User: The target is an Hpt domain protein from Phycisphaeraceae.

Target sequence: MSQVPEPLLSEFADDPDMRELVEMFVEELPGRVSSIEAALAEGLLEDLARLSHQLKGAAGGYGFMPITDAAREVEALAKSGAELDALRGEVDALLGLCRRAQA

Starting nanobody, numbered sequentially: QVQLQESGGGLVQAGGSLRLSCAASGRTSGILVMGWFRQAPGKEREFVAAIRWIMGSTKYVDSVKGRFTISRDNSKNTVYLEMNSLKPEDTAVYYCGALVAYTDGSGEDTYEMYWGQGTQVTVSS

This is the structural model for those sequences.
Amino acid sequence: MSQVPEPLLSEFADDPDMRELVEMFVEELPGRVSSIEAALAEGLLEDLARLSHQLKGAAGGYGFMPITDAAREVEALAKSGAELDALRGEVDALLGLCRRAQA
Amino acid sequence: QVQLQESGGGLVQAGGSLRLSCAASGRTSGILVMGWFRQAPGKEREFVAAIRWIMGSTKYVDSVKGRFTISRDNSKNTVYLEMNSLKPEDTAVYYCGALVAYTDGSGEDTYEMYWGQGTQVTVSS
């Protein structure tokens, strides 16, 4: 019937020095998701590139390389002025990963 | 590439206060988060508090909520831990930690966790 989305787990889930730091990052993701959604809806490409750049630079440090990879694509498209449909597609992919992320 | 210098530890009576500082030097432009961990004798190191460097959001272990406050001064690359209402069970070596991102020569980000030498906090009953 319905399916539960697969969680995206941190590579550092079992590292005792990283656990609470990973939790902090995951707890921030809803706010980052909202900011990226707003930037896309308002066509604010410089903001979208900046927000994506920040997420790209941070996510890998907390063990979420799929988020880093998706954020890299959004940043590149935003900076190049890509067509809106392509940008929306990549933003949707990025936000889907962010929503699945678990500590 | 990053050095962390803790200060502010000492001996204090229960109910007292201390303020810890940790200054980061070296290649600090990529600091993602800084925080404090502590290790009591015979125990594993435990998380105390952390602050996300740019966004300023904080996290605390439950046992220190309401008593400890973490803050930062980005211009000095320094994080602080204000410890109030100290209890004997807060006795530990307190370590500063920092997670730092670097872009390497190929443009790929790498990440490193740095630790200070630790500062002793002793709370007498």

Expert: All structures and binding outcomes here are predicted rather than measured.

User: The first round puts Val33Phe in the binder's CDR1. What happens?

Expert: Val33Phe is far inferior by the score. Val33 rests against target Leu21 and Tyr62, where a phenyl ring probably lacks room. The variant cannot be placed reliably, so the starting design stays.

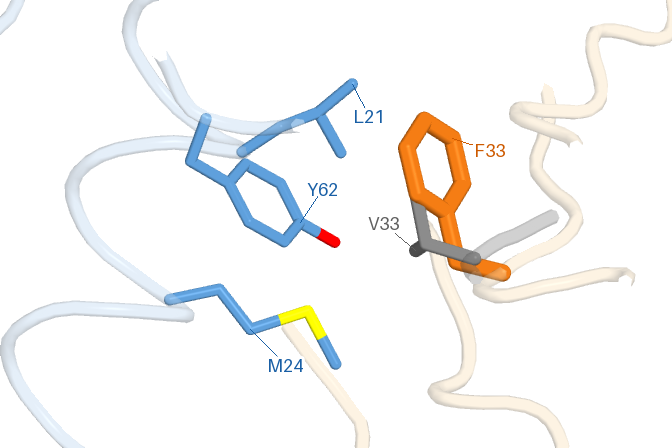
Val33Phe near target Leu21, Met24 and Tyr62, with the old side chain gray, the new one orange and target residues blue. The close-ups each come from a single predicted structure, whose polar contacts are dashed; the text counts only contacts that most of the models share.

User: What about Val33Thr?

Expert: Val33Thr is superior by the score and becomes the current lead. Threonine is about valine's size and still touches target Leu21, but its hydroxyl hydrogen-bonds to Tyr62, which may explain the gain. Binder Met55 also settles against target Glu28.

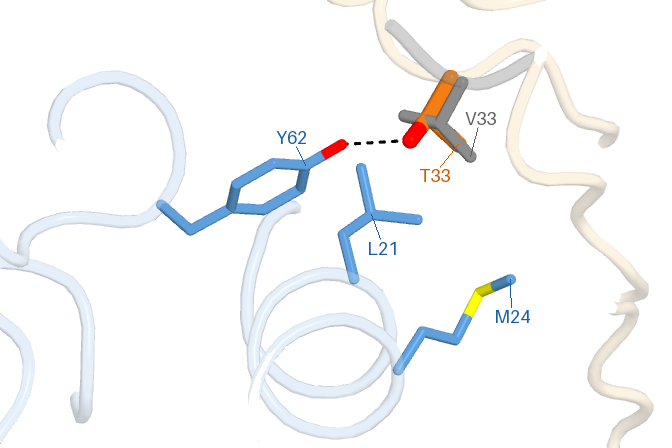
Val33Thr beside target Leu21, Met24 and Tyr62.

User: How does Thr33Lys + Arg52Glu + Lys59Val + Tyr111Leu fare?

Expert: It is far inferior to the current lead, and no dependable binding arrangement emerges. The mutations remove binder Arg52's salt bridge to target Glu28 and binder Lys59's to Glu23 and Glu27, while putting an acid near that acidic helix. Charge mismatch is plausible, but no single mutation can be blamed.

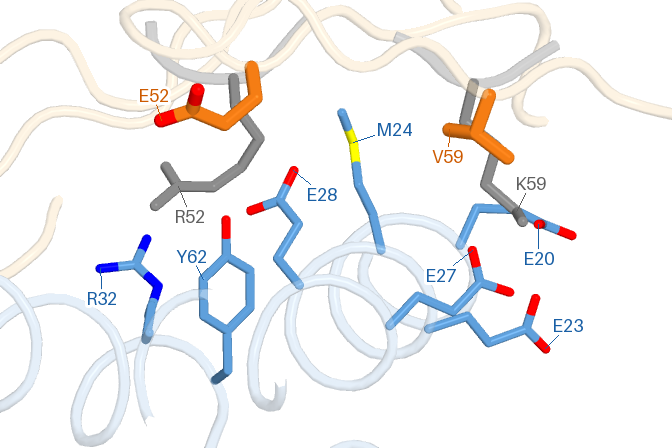
Arg52Glu and Lys59Val with target Glu23, Glu27 and Glu28.

User: And Lys59Asn alone, in CDR2?

Expert: By the score, Lys59Asn is far inferior. Besides forming salt bridges, the lysine lies along target Glu20, Glu23 and Met24. Short, neutral asparagine probably replaces neither its reach nor its charge, and the complex becomes uncertain.

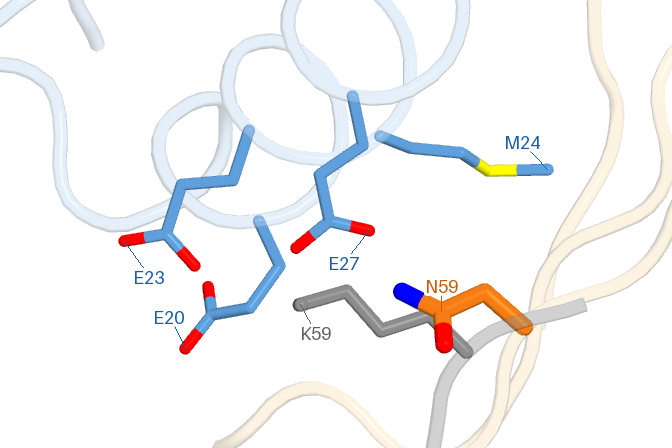
Lys59Asn with target Glu20, Glu23, Met24 and Glu27.

User: What does Gly105Pro do in CDR3?

Expert: It scores about level, so the current lead keeps glycine. Neither residue touches the target consistently. Binder Tyr111 gains a hydrogen bond to the backbone of target Gly57, without evident benefit.

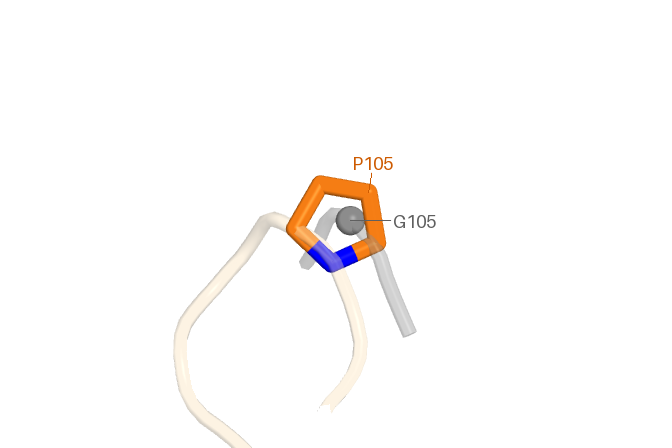
Gly105Pro, with no target residue near enough to draw.

User: How does Lys59Tyr compare?

Expert: Lys59Tyr comes out far inferior by the score. Tyrosine touches target Met24 and hydrogen-bonds to Glu28, but the lysine's salt bridges disappear. Binder Leu32, Thr33 and Ala50 also lose their packing against target Tyr62, Leu21 and Met24, respectively. The new contacts apparently cannot compensate.

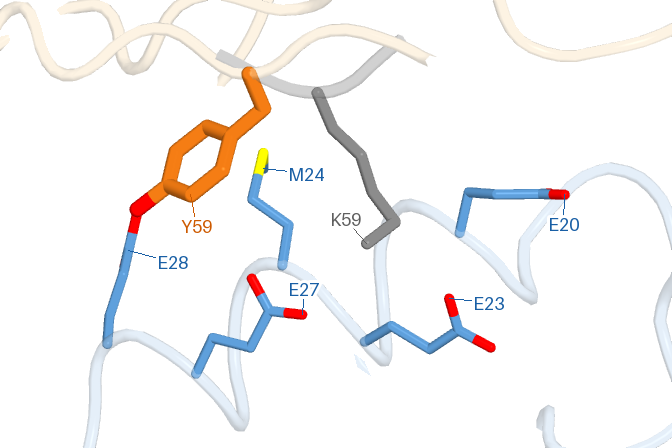
Lys59Tyr among target Glu23, Met24, Glu27 and Glu28.

User: Next is Leu32Phe + Ile51Tyr + Leu99Trp + Tyr111Asp.

Expert: That combination is far inferior, with no trustworthy placement. In the current lead, Leu32 meets target Ala58 and Tyr62, while Leu99 meets Met18, Gly61 and Tyr62. Larger rings may crowd these spots, and binder Tyr111's ring is lost too, but the effects cannot be separated.

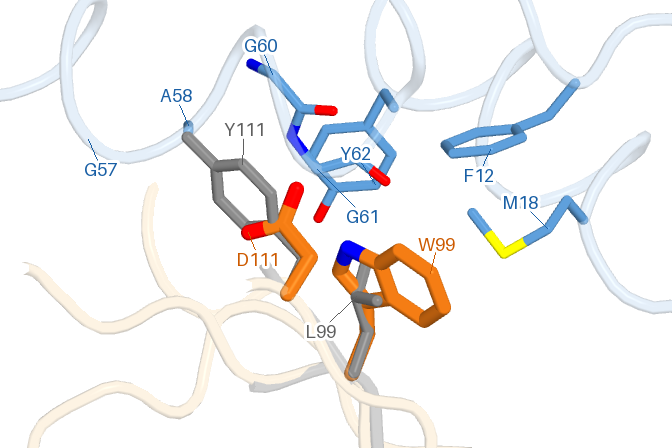
Tyr111Asp and Leu99Trp, overlaid on the earlier design's pose, near target Met18, Gly61 and Tyr62.

User: What about Ile51Tyr + Met55Ser + Ser57Gly + Tyr111Pro?

Expert: This set is also far inferior by the score. Binder Ser57's hydrogen bond to target Glu28 goes. Where binder Tyr111 covered target Gly60 and Gly61, proline touches Phe12 and Gly61, and binder Leu99 slips off Gly61. Any of these changes could contribute.

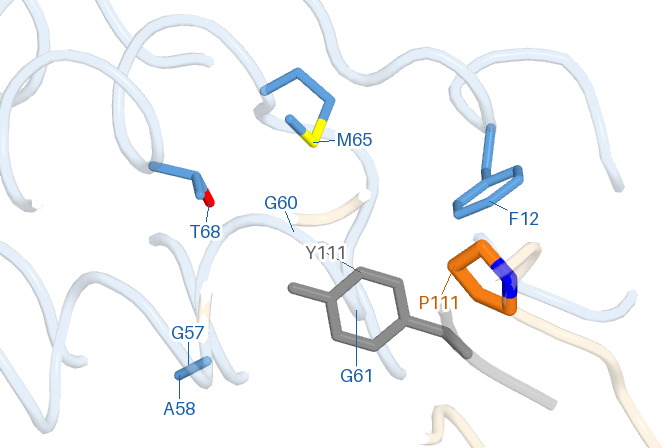
Tyr111Pro with target Phe12, Gly60 and Gly61.

User: What does Tyr111Asp do by itself?

Expert: Even alone, it is far inferior. Aspartate touches target Phe12 and hydrogen-bonds to the Gly61 backbone, but leaves Gly60, and binder Leu99 again loses Gly61. Glycines expose a flat stretch of helix, which probably suits a broad ring better than a small, charged group.

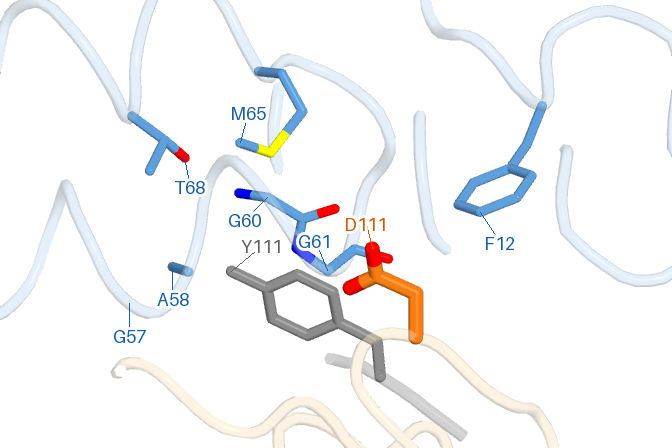
Tyr111Asp near target Phe12, Gly60 and Gly61.

User: And Tyr111Thr?

Expert: The score rates Tyr111Thr far inferior. Threonine retains only target Gly61, while binder Leu32, Thr33 and Leu99 each lose packing. Since threonine is neutral, the missing ring looks like the shared problem at this position.

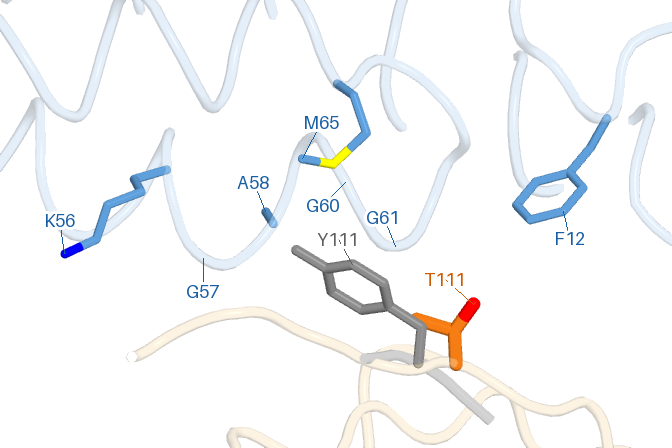
Tyr111Thr beside target Gly57, Gly60 and Gly61.

User: What comes of Lys59Glu?

Expert: Lys59Glu is far inferior to the current lead and yields no convincing complex. It puts a negative charge where lysine paired with target Glu23 and Glu27, so repulsion likely compounds the loss of the salt bridges.

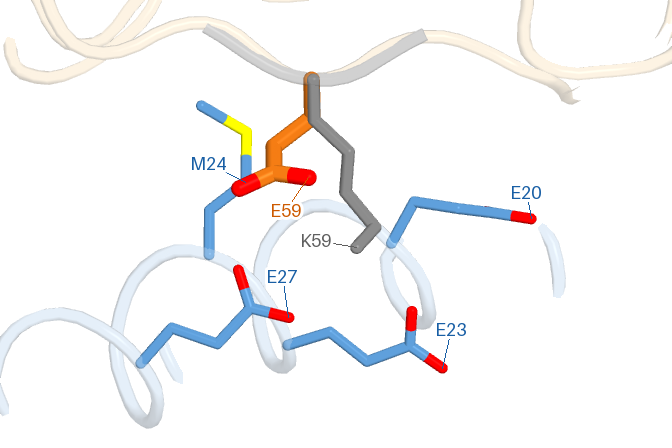
Lys59Glu, overlaid on the earlier design's pose, near target Glu20, Glu23 and Glu27.

User: This round combines Thr33Ala + Arg52Leu + Met55Ser + Ala101His.

Expert: The combination is superior by the score, and all four mutations enter the current lead. Binder Leu52 keeps arginine's packing against target Met24 and Glu28. It gives up the Glu28 salt bridge and Tyr62 hydrogen bond, but also removes a positive charge near target Arg32. Binder Ala33 likewise surrenders its Tyr62 bond and only grazes the surface.

Meanwhile, binder Ser55 hydrogen-bonds to target Glu28, and binder His101 presses against Gly57, which alanine hardly reached. Elsewhere in CDR3, Asp109 gains a salt bridge to target Arg72, and Tyr111 a hydrogen bond to the target's Lys56 backbone. Less repulsion and a closer CDR3 fit may both help, though no mutation can be credited alone.

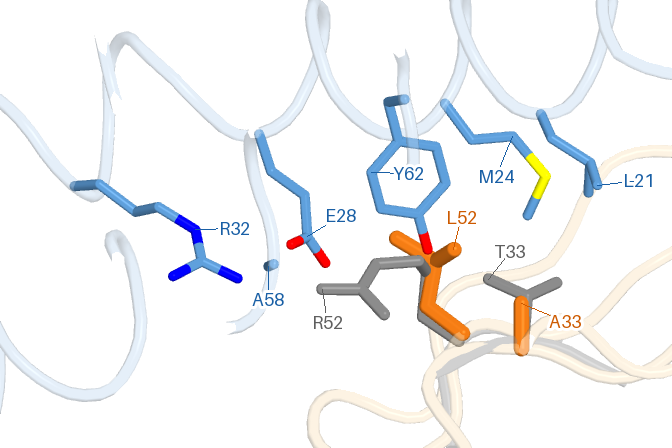
Arg52Leu and Thr33Ala with target Leu21, Met24, Glu28, Arg32 and Tyr62.

User: How about Met113Leu in CDR3?

Expert: The score is essentially unchanged, so methionine stays. It lies against target Leu21, whereas leucine only brushes Asp17 and Met18, suggesting that this particular Leu21 contact contributes little.

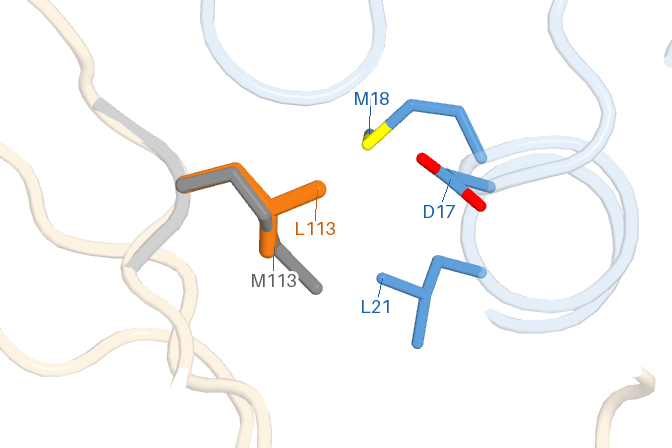
Met113Leu near target Asp17, Met18 and Leu21.

User: What happens with Tyr111Trp?

Expert: Tyr111Trp proves superior by the score and joins the current lead. Tryptophan keeps the contacts with target Gly60 and Gly61 and the hydrogen bond to Gly57's backbone, while adding packing against Gly57 and Met65. The backbone bond to target Lys56 goes, but binder Asp109 gains a salt bridge with that lysine. The larger ring probably covers the flat patch more fully.

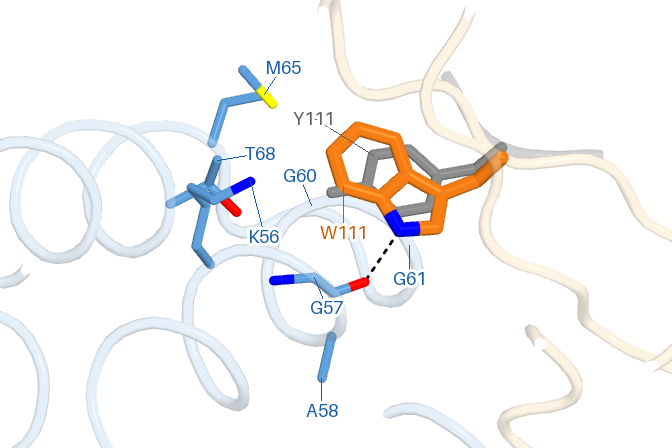
Tyr111Trp with target Lys56, Gly57, Gly60, Gly61 and Met65.

User: And Thr58Ile in CDR2?

Expert: Thr58Ile roughly ties with the current lead and is not kept. Either side chain merely skims target Met24, so the added hydrophobic surface seems to have little to act on.

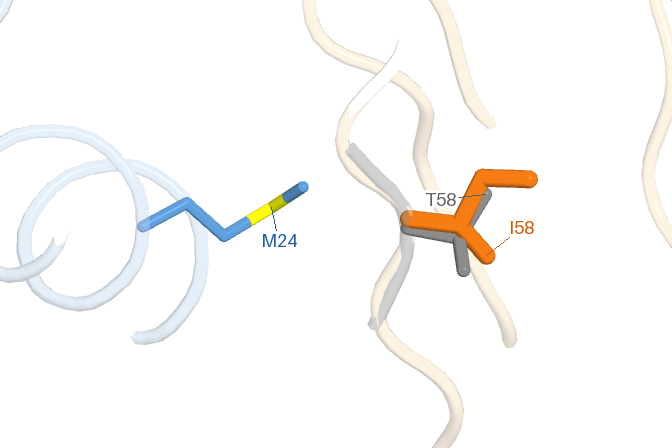
Thr58Ile beside target Met24.

User: What about its neighbor, with Ser57Phe?

Expert: It is about even by the score, and serine stays. A hydrogen bond to target Glu28 gives way to packing against Met24 and Glu27, possibly a fair exchange.

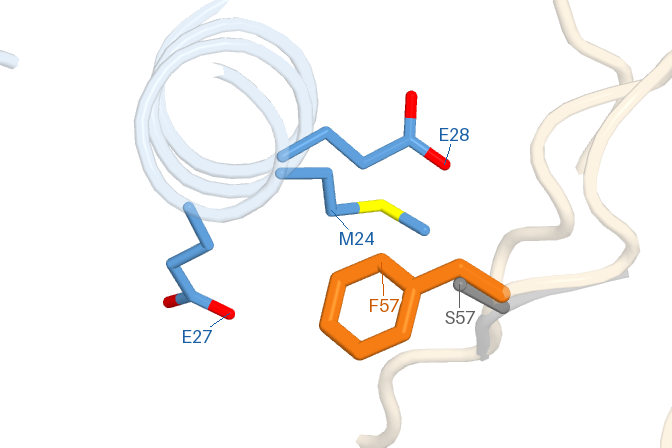
Ser57Phe with target Met24, Glu27 and Glu28.

User: And Ser57Val?

Expert: Ser57Val is neither superior nor inferior, so it is not adopted. Valine loses the hydrogen bond and makes only glancing contact with target Met24 and Glu28. That bond therefore seems dispensable here, perhaps because binder Ser55 also engages Glu28.

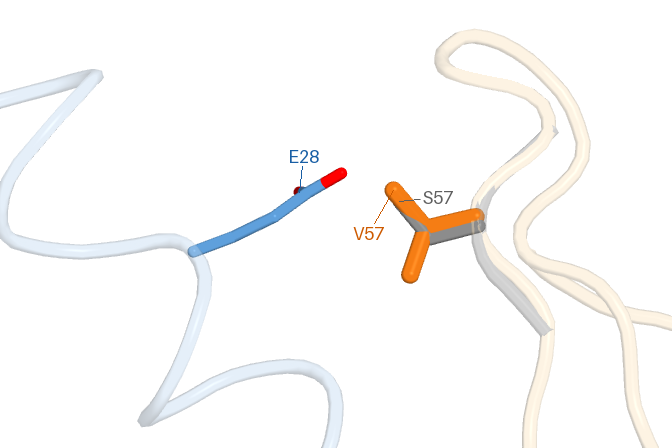
Ser57Val near target Glu28.

User: Which design is best overall?

Expert: The best carries Val33Ala + Arg52Leu + Met55Ser + Ala101His + Tyr111Trp, with position 33 having passed through threonine. It is far superior to the start by the score, and its interface is predicted with confidence.

Final sequence: QVQLQESGGGLVQAGGSLRLSCAASGRTSGILAMGWFRQAPGKEREFVAAILWISGSTKYVDSVKGRFTISRDNSKNTVYLEMNSLKPEDTAVYYCGALVHYTDGSGEDTWEMYWGQGTQVTVSS

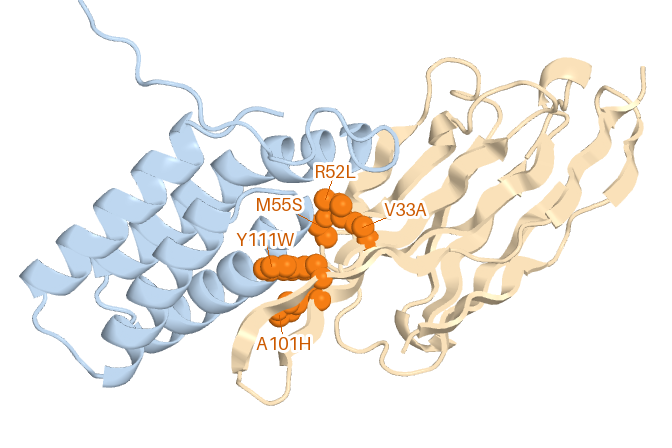
The whole final complex, with the target pale blue, the binder pale orange and side chains that differ from the start as orange spheres.

User: What does this target want from a binder?

Expert: The predictions favor lysine at binder position 59, reaching target Glu23 and Glu27, and a broad aromatic at 111, preferably tryptophan, over target Gly57, Gly60, Gly61 and Met65. They also favor a small side chain at binder position 33. Leu52, Ser55 and His101 are supported only as a group with Ala33.

Around these, the modelled binder rests Leu32 and Leu99 on the glycine-rich helix and pairs Asp109 with target Lys56 and Arg72. Its framework residues Phe37, Arg45 and Trp115 surround target Asp17. None of these supporting positions is tested alone, while binder positions 57, 58, 105 and 113 tolerate the single mutations tried.

For predicted binding, avoid bulk at 33, a neutral or acidic residue at 59, and a small, nonaromatic side chain at 111.